Shaping a nanobody against glutathione S-transferase U12

How can a nanobody cover a largely helical surface where aromatic rings lie among charged side chains? Burying the rings is generally favorable, but any polar group taken out of water needs a new partner. The target here is the C-terminal domain of glutathione S-transferase U12 from Arabidopsis thaliana.

Target sequence: LPSERAFARFWAHFVDGKLFESIDAVAGAKDDAARMTLAGNLMENLAALEEAFQKSSKGGDFFGGGNIGFVDITVGAIVGPISVIEAFSGVKFLRPDTTPGLIQWAEKFRAHEAVKPYMPTVAEFIEFAKKKF

Starting nanobody: EVQLVESGGGLVQPGRSLTLSCAASGFTVSDNVVGWYRQAPGKQRELVAAIYIQIIVYADSVKGRFTISRDNAKNSIYLQMNSLRPEDTALYYCAAQLDYDSLKDYWGQGTQVTVSS

The two are predicted to dock like this:
Amino acid sequence: LPSERAFARFWAHFVDGKLFESIDAVAGAKDDAARMTLAGNLMENLAALEEAFQKSSKGGDFFGGGNIGFVDITVGAIVGPISVIEAFSGVKFLRPDTTPGLIQWAEKFRAHEAVKPYMPTVAEFIEFAKKKF
Amino acid sequence: EVQLVESGGGLVQPGRSLTLSCAASGFTVSDNVVGWYRQAPGKQRELVAAIYIQIIVYADSVKGRFTISRDNAKNSIYLQMNSLRPEDTALYYCAAQLDYDSLKDYWGQGTQVTVSS
Repeated sequence: LPSERAFARFWAHFVDGKLFESIDAVAGAKDDAARMTLAGNLMENLAALEEAFQKSSKGGDFFGGGNIGFVDITVGAIVGPISVIEAFSGVKFLRPDTTPGLIQWAEKFRAHEAVKPYMPTVAEFIEFAKKKF
Repeated sequence: EVQLVESGGGLVQPGRSLTLSCAASGFTVSDNVVGWYRQAPGKQRELVAAIYIQIIVYADSVKGRFTISRDNAKNSIYLQMNSLRPEDTALYYCAAQLDYDSLKDYWGQGTQVTVSS
């Protein structure tokens, strides 16, 4: 049995099952009315994530506080995809009024020395997404 | 001392329901990741459902049939298990992660659920 990281599956399920599903739903919306409804679902999931970030970070830059950790790496997978759907849809999902912590977190996550060499720029994500979609 | 005590397991017929309970002490369930895992004989332990703040996740195999809930006043979590199937037969564990920097998870002793005709 895995003797540690049992709750790695919790975060992976949330990312894959709620966050990416709602991101993909917005990306695939058939018209503006459908997109607005699906955007609301994504915003609810991001608001839940924001509350979790505020609780877990305790004023630090990362989910675990002052240092990047496993949860940050797992949740960080949405940073690129969110930027892509913001660019394509014109809708901001990471917003100062509803997800201020996640905005700051995403900036720090992209810039972190352990992440930055492996993270495409927003422009690179957008070009990749144009080829996929 | 951190403790997690499961109860509510038993033998039930397919299609019936059970509610599992987990009483926690030594930490606050509302402040931490808490949830349910299960292990069938010869299989790996798998996530069933977990809750943290406003985030709830379920394994695909139980979505729509199982519901996790939390009672902060009793410092407890519950698993409502509806439409039980033989493949839900397993030892069900309550578990918690108390510190994002810690690699240690806390586990109860488990409660057996057996779904059989």

All structures and binding outcomes below are computed, and none has been measured. Numbering runs sequentially along each chain and follows no antibody scheme. Mutations are always in the binder, and each step is built on and compared with the current lead, the best design so far.

1. Problem: What does D105E, in CDR3, do to the starting design? Solution: It is expected to enhance affinity and gives the new lead. The binder's Asp105 lies against target Ala6 and hydrogen-bonds to its backbone. Glu105 keeps both interactions, touches target Arg5 and also bonds to the backbone of Phe7. The extra methylene probably brings the carboxylate within better reach of the backbone at the start of this helix.

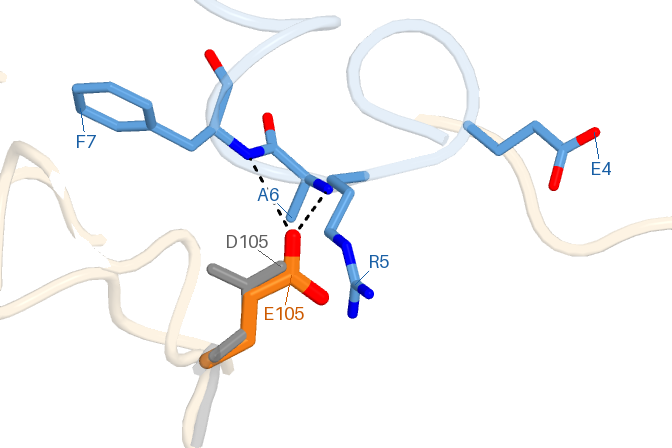
D105E, with the old side chain in gray, the new in orange, and target Arg5, Ala6 and Phe7 in blue. Here and below, any dashes link polar atoms that lie close in one sampled model; the text goes by what most predictions agree on, which may be fewer bonds.

2. Problem: How does V57R/Y100M, spanning CDR2 and CDR3, fare? Solution: The variant is a far poorer predicted binder and is dropped. In the lead, Val57 rests on target Phe10, His13 and Phe14, while Tyr100 meets target Phe7, Ser56, Phe63, Gly64 and Val71. The variant cannot be placed reliably on the target. A charge among aromatic rings could be costly, but the two mutations' effects cannot be separated.

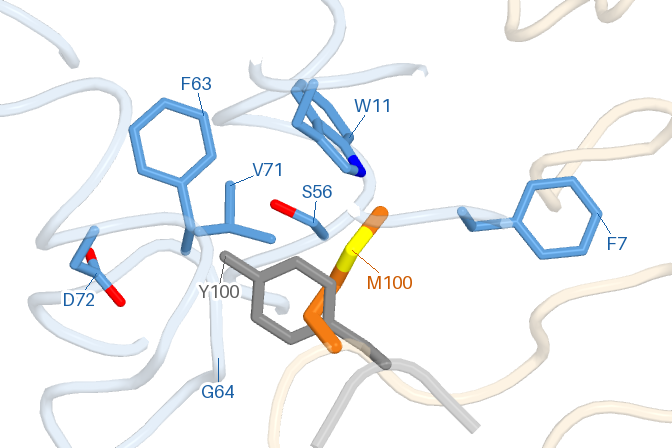
Y100M beside target Phe7, Trp11, Ser56, Phe63 and Val71.

3. Problem: What follows from A50R in CDR2? Solution: It is predicted to be strongly deleterious, so alanine stays. The methyl group of binder Ala50 sits against target Phe10. No dependable binding geometry emerges with arginine, which suggests that this spot lacks room for a long, charged side chain.

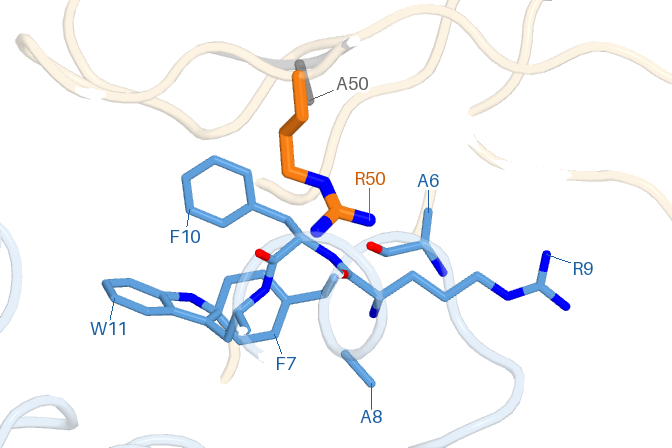
A50R laid onto the earlier design's pose, near target Phe7, Arg9, Phe10 and Trp11.

4. Problem: Does removing a hydroxyl through Y100F matter? Solution: The mutation is predicted to be neutral, and the lead is unchanged. Like tyrosine, binder Phe100 touches target Ser56, Phe63 and Val71, but it exchanges Phe7 and Gly64 for Trp11. Elsewhere, binder Gln54 reaches target Glu51, and Glu105 loses its bond to the target's Phe7 backbone. The hydroxyl appears dispensable.

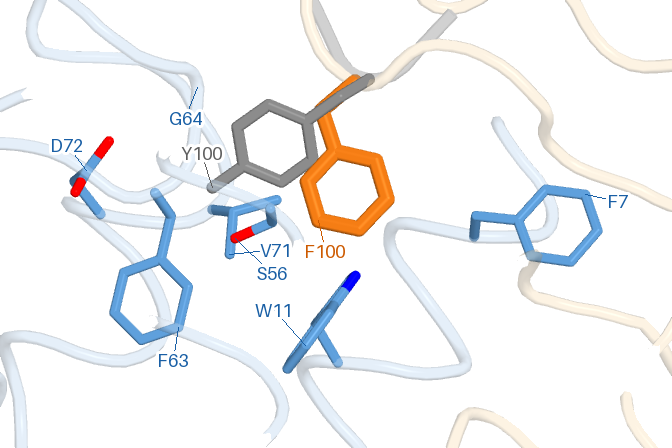
Y100F with target Trp11, Ser56, Phe63 and Val71.

5. Problem: What about the same substitution in CDR2, Y52F? Solution: Predicted affinity stays about level, and Tyr52 is retained. Either ring contacts target Phe10, Trp11 and Ala52, and phenylalanine adds Lys55 and Ser56. Binder Gln97 gains a hydrogen bond to target Trp11, while those from Ile56 to target Lys18 and from Glu105 to target Phe7 disappear. The gains and losses may cancel, with the ring doing most of this residue's work.

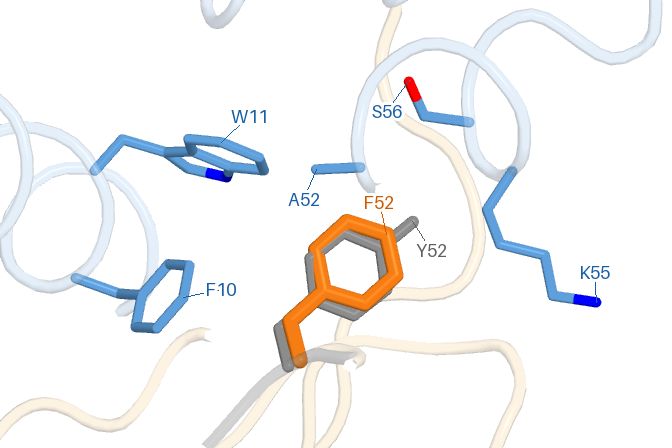
Y52F among target Phe10, Trp11, Ala52, Lys55 and Ser56.

6. Problem: What happens when Y100I replaces a ring with a branched aliphatic group? Solution: The modelled interface improves, and Ile100 is carried forward. It keeps target Ser56 and Val71, gains Trp11 and gives up Phe7, Phe63 and Gly64. The binder's framework Tyr37 now touches target Phe7, although Glu105 loses its bond to that residue's backbone. Phenylalanine also reaches Trp11 without benefit, so isoleucine's compact shape is a likelier explanation than that contact alone.

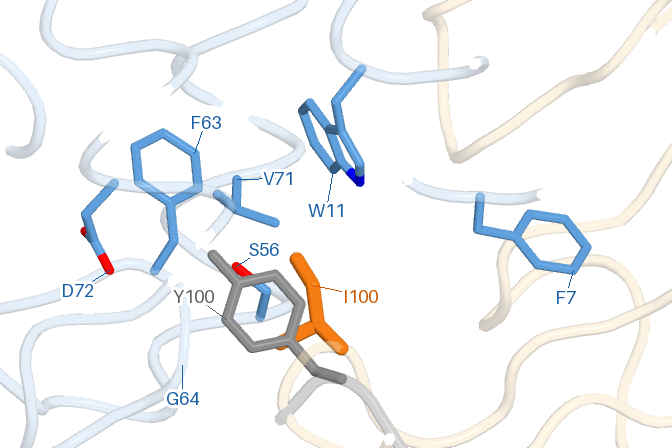
Y100I near target Trp11, Ser56, Phe63 and Val71.

7. Problem: How does V57Y compare with the current lead? Solution: It is expected to reduce affinity, so valine remains. Binder Tyr57 still touches target Phe10 and His13 but trades Phe14 for Arg9. Binder Leu47 and Ala50 gain contacts, yet Ile55 loses target Trp11 and Leu49, and the Ile56 backbone loses its bond to target Lys18. The larger ring seems to unseat the adjoining stretch of CDR2.

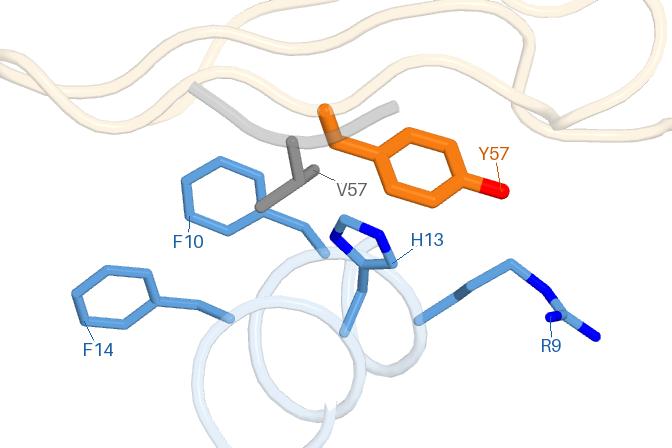
V57Y alongside target Arg9, Phe10, His13 and Phe14.

8. Problem: What is the effect of adding bulk to CDR3 with A96W? Solution: The modelled interface deteriorates, and the mutation is set aside. Binder Ala96 only grazes target Phe7, and tryptophan finds no lasting partner on the target. The binder's Leu103 backbone gains a hydrogen bond to target Arg5, but its Tyr37 and Ala95 both leave target Phe7. The indole may disturb its neighbors' packing.

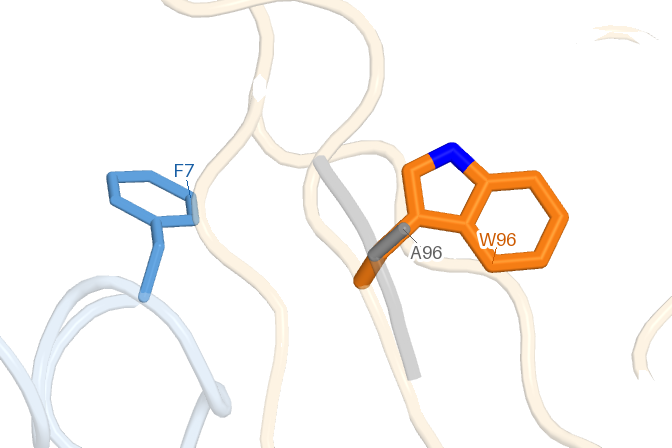
A96W next to target Phe7.

9. Problem: How does the CDR3 pair D101N/E105D perform? Solution: This is a poorer predicted binder, and the lead stands. Binder Asn101 settles against target Gly64, which aspartate only brushes. However, Asp105 merely skims target Glu4 through Phe7, lacking glutamate's bond to the Ala6 backbone, and binder Ile100 loses target Ser56. The shortened acid is a plausible cause, though this step cannot isolate it.

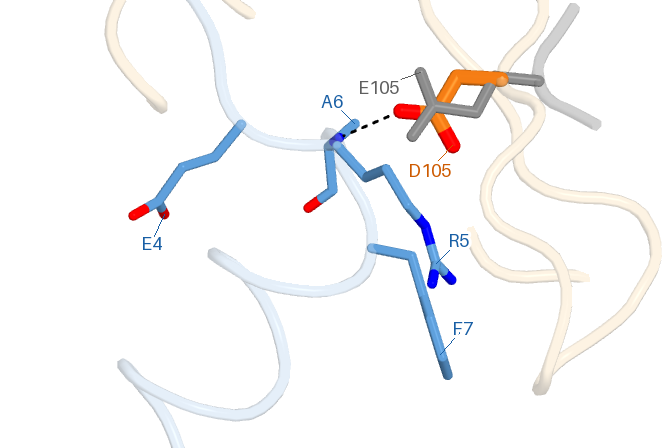
E105D, one mutation of the pair, with target Glu4, Arg5, Ala6 and Phe7.

10. Problem: What does E105D do alone? Solution: It is predicted to be deleterious, so glutamate is kept. Binder Asp105 still bonds to the target's Ala6 backbone and touches Phe7, but no longer fits closely against Arg5 and Ala6. The charge is unchanged, which points to reach as the deciding property, in agreement with step 1.

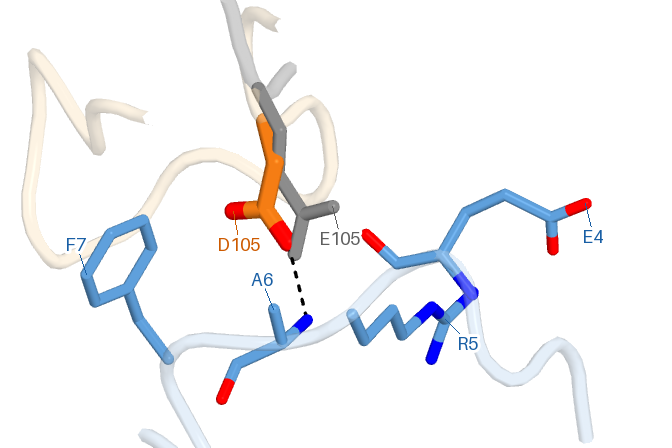
E105D beside target Glu4, Arg5, Ala6 and Phe7.

11. Problem: What results from V33P/Q54K, in CDR1 and CDR2? Solution: The variant is a better predicted binder and becomes the current lead. Binder Lys54 keeps glutamine's contact with target Ala48 and adds a salt bridge to Glu51. Binder Pro33 retains valine's contact with target Phe7 but loses Phe10, and Glu105 regains its bond to the Phe7 backbone. Charge pairing and a stiffer CDR1 could both help, but neither mutation is tested alone.

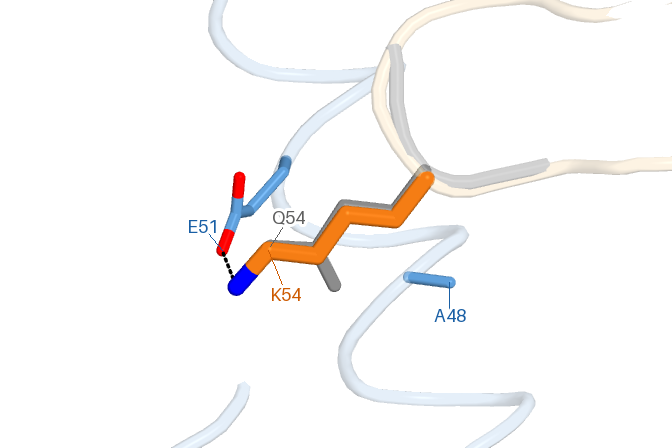
Q54K with target Ala48 and Glu51.

12. Problem: How do two nonpolar substitutions, K54L/Q97M, affect the design? Solution: Together they are expected to reduce affinity, and neither is adopted. Binder Leu54 still touches target Ala48 and Glu51 but cannot form the salt bridge. In CDR3, Met97 lies against target Phe7 as glutamine does. The lost charge pair is the likeliest cause, although methionine may contribute.

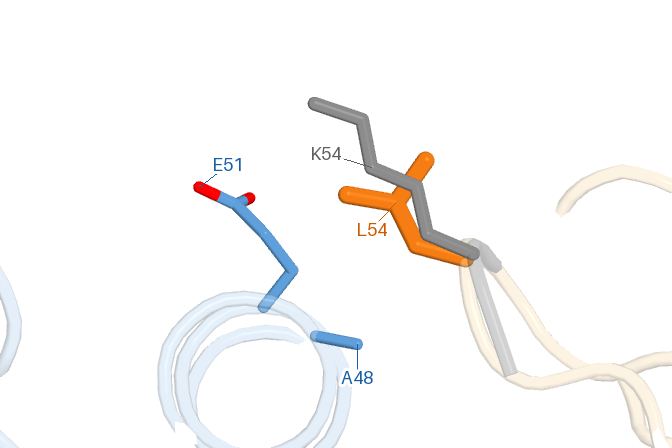
K54L near target Ala48 and Glu51.

13. Problem: What do arginines in CDR1 and CDR2, D31R/Y52R, bring? Solution: The modelled interface deteriorates sharply, and the pair is discarded. In the lead, Asp31 forms a salt bridge with target Lys55, and Tyr52 nestles against target Phe10, Trp11 and Ala52. The variant's placement is too uncertain to assign contacts. Repulsion from Lys55, burial of a charge beside the rings, or both could be responsible.

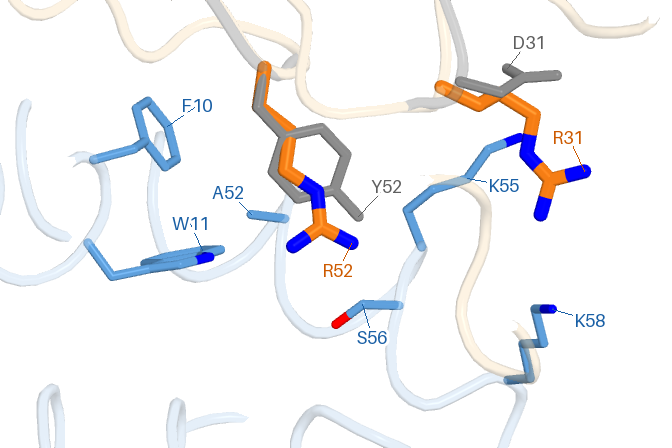
D31R/Y52R superimposed on the earlier design's pose, with target Phe10, Trp11, Ala52 and Lys55.

14. Problem: Does L103F in CDR3 make a difference? Solution: It is predicted to be neutral, so leucine remains. Both side chains lean on target Arg5, and the ring finds no additional partner. Either hydrophobic group seems adequate here.

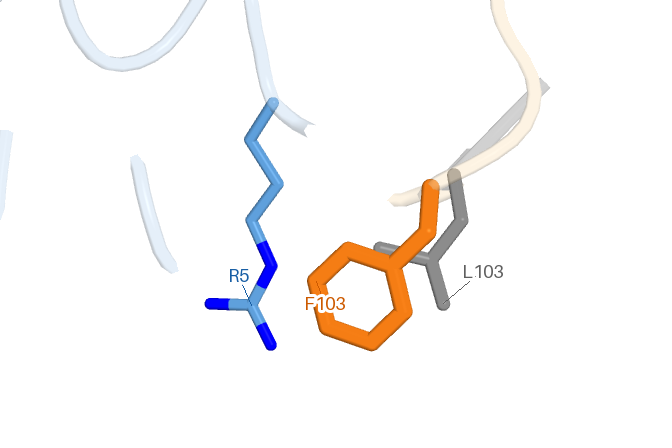
L103F next to target Arg5.

15. Problem: What happens when E105L swaps an acid for a hydrocarbon? Solution: Affinity is expected to fall greatly, and the lead is unchanged. Binder Glu105 contacts target Arg5, Ala6 and Phe7 and bonds to the backbone of Ala6 and Phe7. Leucine's side chain cannot hydrogen-bond and makes only glancing contact with target Ser3, Ala6 and Phe7. Binder Ile55 also loses target Trp11. The carboxylate therefore appears to act as an anchor.

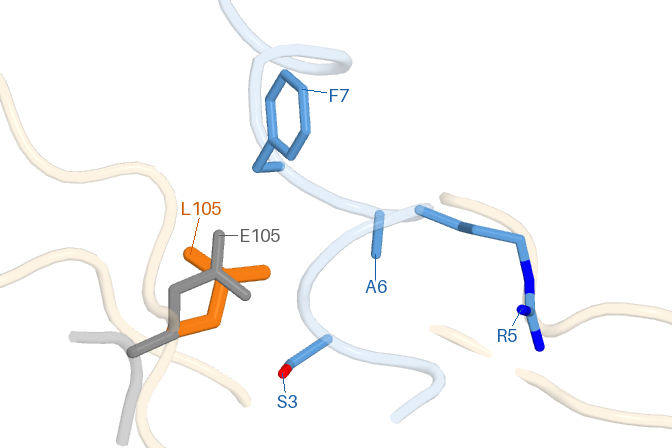
E105L beside target Ser3, Arg5, Ala6 and Phe7.

The best design overall is the lead from step 11, which carries V33P/Q54K/Y100I/D105E. It is a far better predicted binder than the starting design, and its interface is modelled with confidence.

Final nanobody: EVQLVESGGGLVQPGRSLTLSCAASGFTVSDNPVGWYRQAPGKQRELVAAIYIKIIVYADSVKGRFTISRDNAKNSIYLQMNSLRPEDTALYYCAAQLDIDSLKEYWGQGTQVTVSS

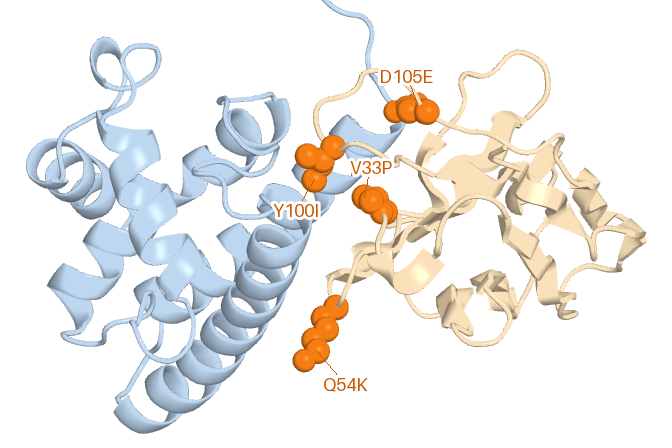
The final complex, with the target in pale blue, the binder in pale orange and the side chains that differ from the start as orange spheres.

The predictions favor a binder that covers the target's Phe7, Phe10, Trp11 and Phe14 with closely fitting, uncharged side chains. On the binder, that means a small Ala50, an aromatic ring at 52, and branched aliphatic residues at 55, 57 and 100. Around this core, they favor Glu105, long enough to bond to the target backbone at Ala6 and Phe7. The preferred design also pairs binder Asp31 with target Lys55, and binder Lys54 (accompanied by Pro33) with target Glu51, though the evidence for these comes only from combined mutations.

The predictions disfavor arginine facing the aromatic patch, bulky rings at binder positions 57 and 96, and a shorter or nonpolar side chain at 105.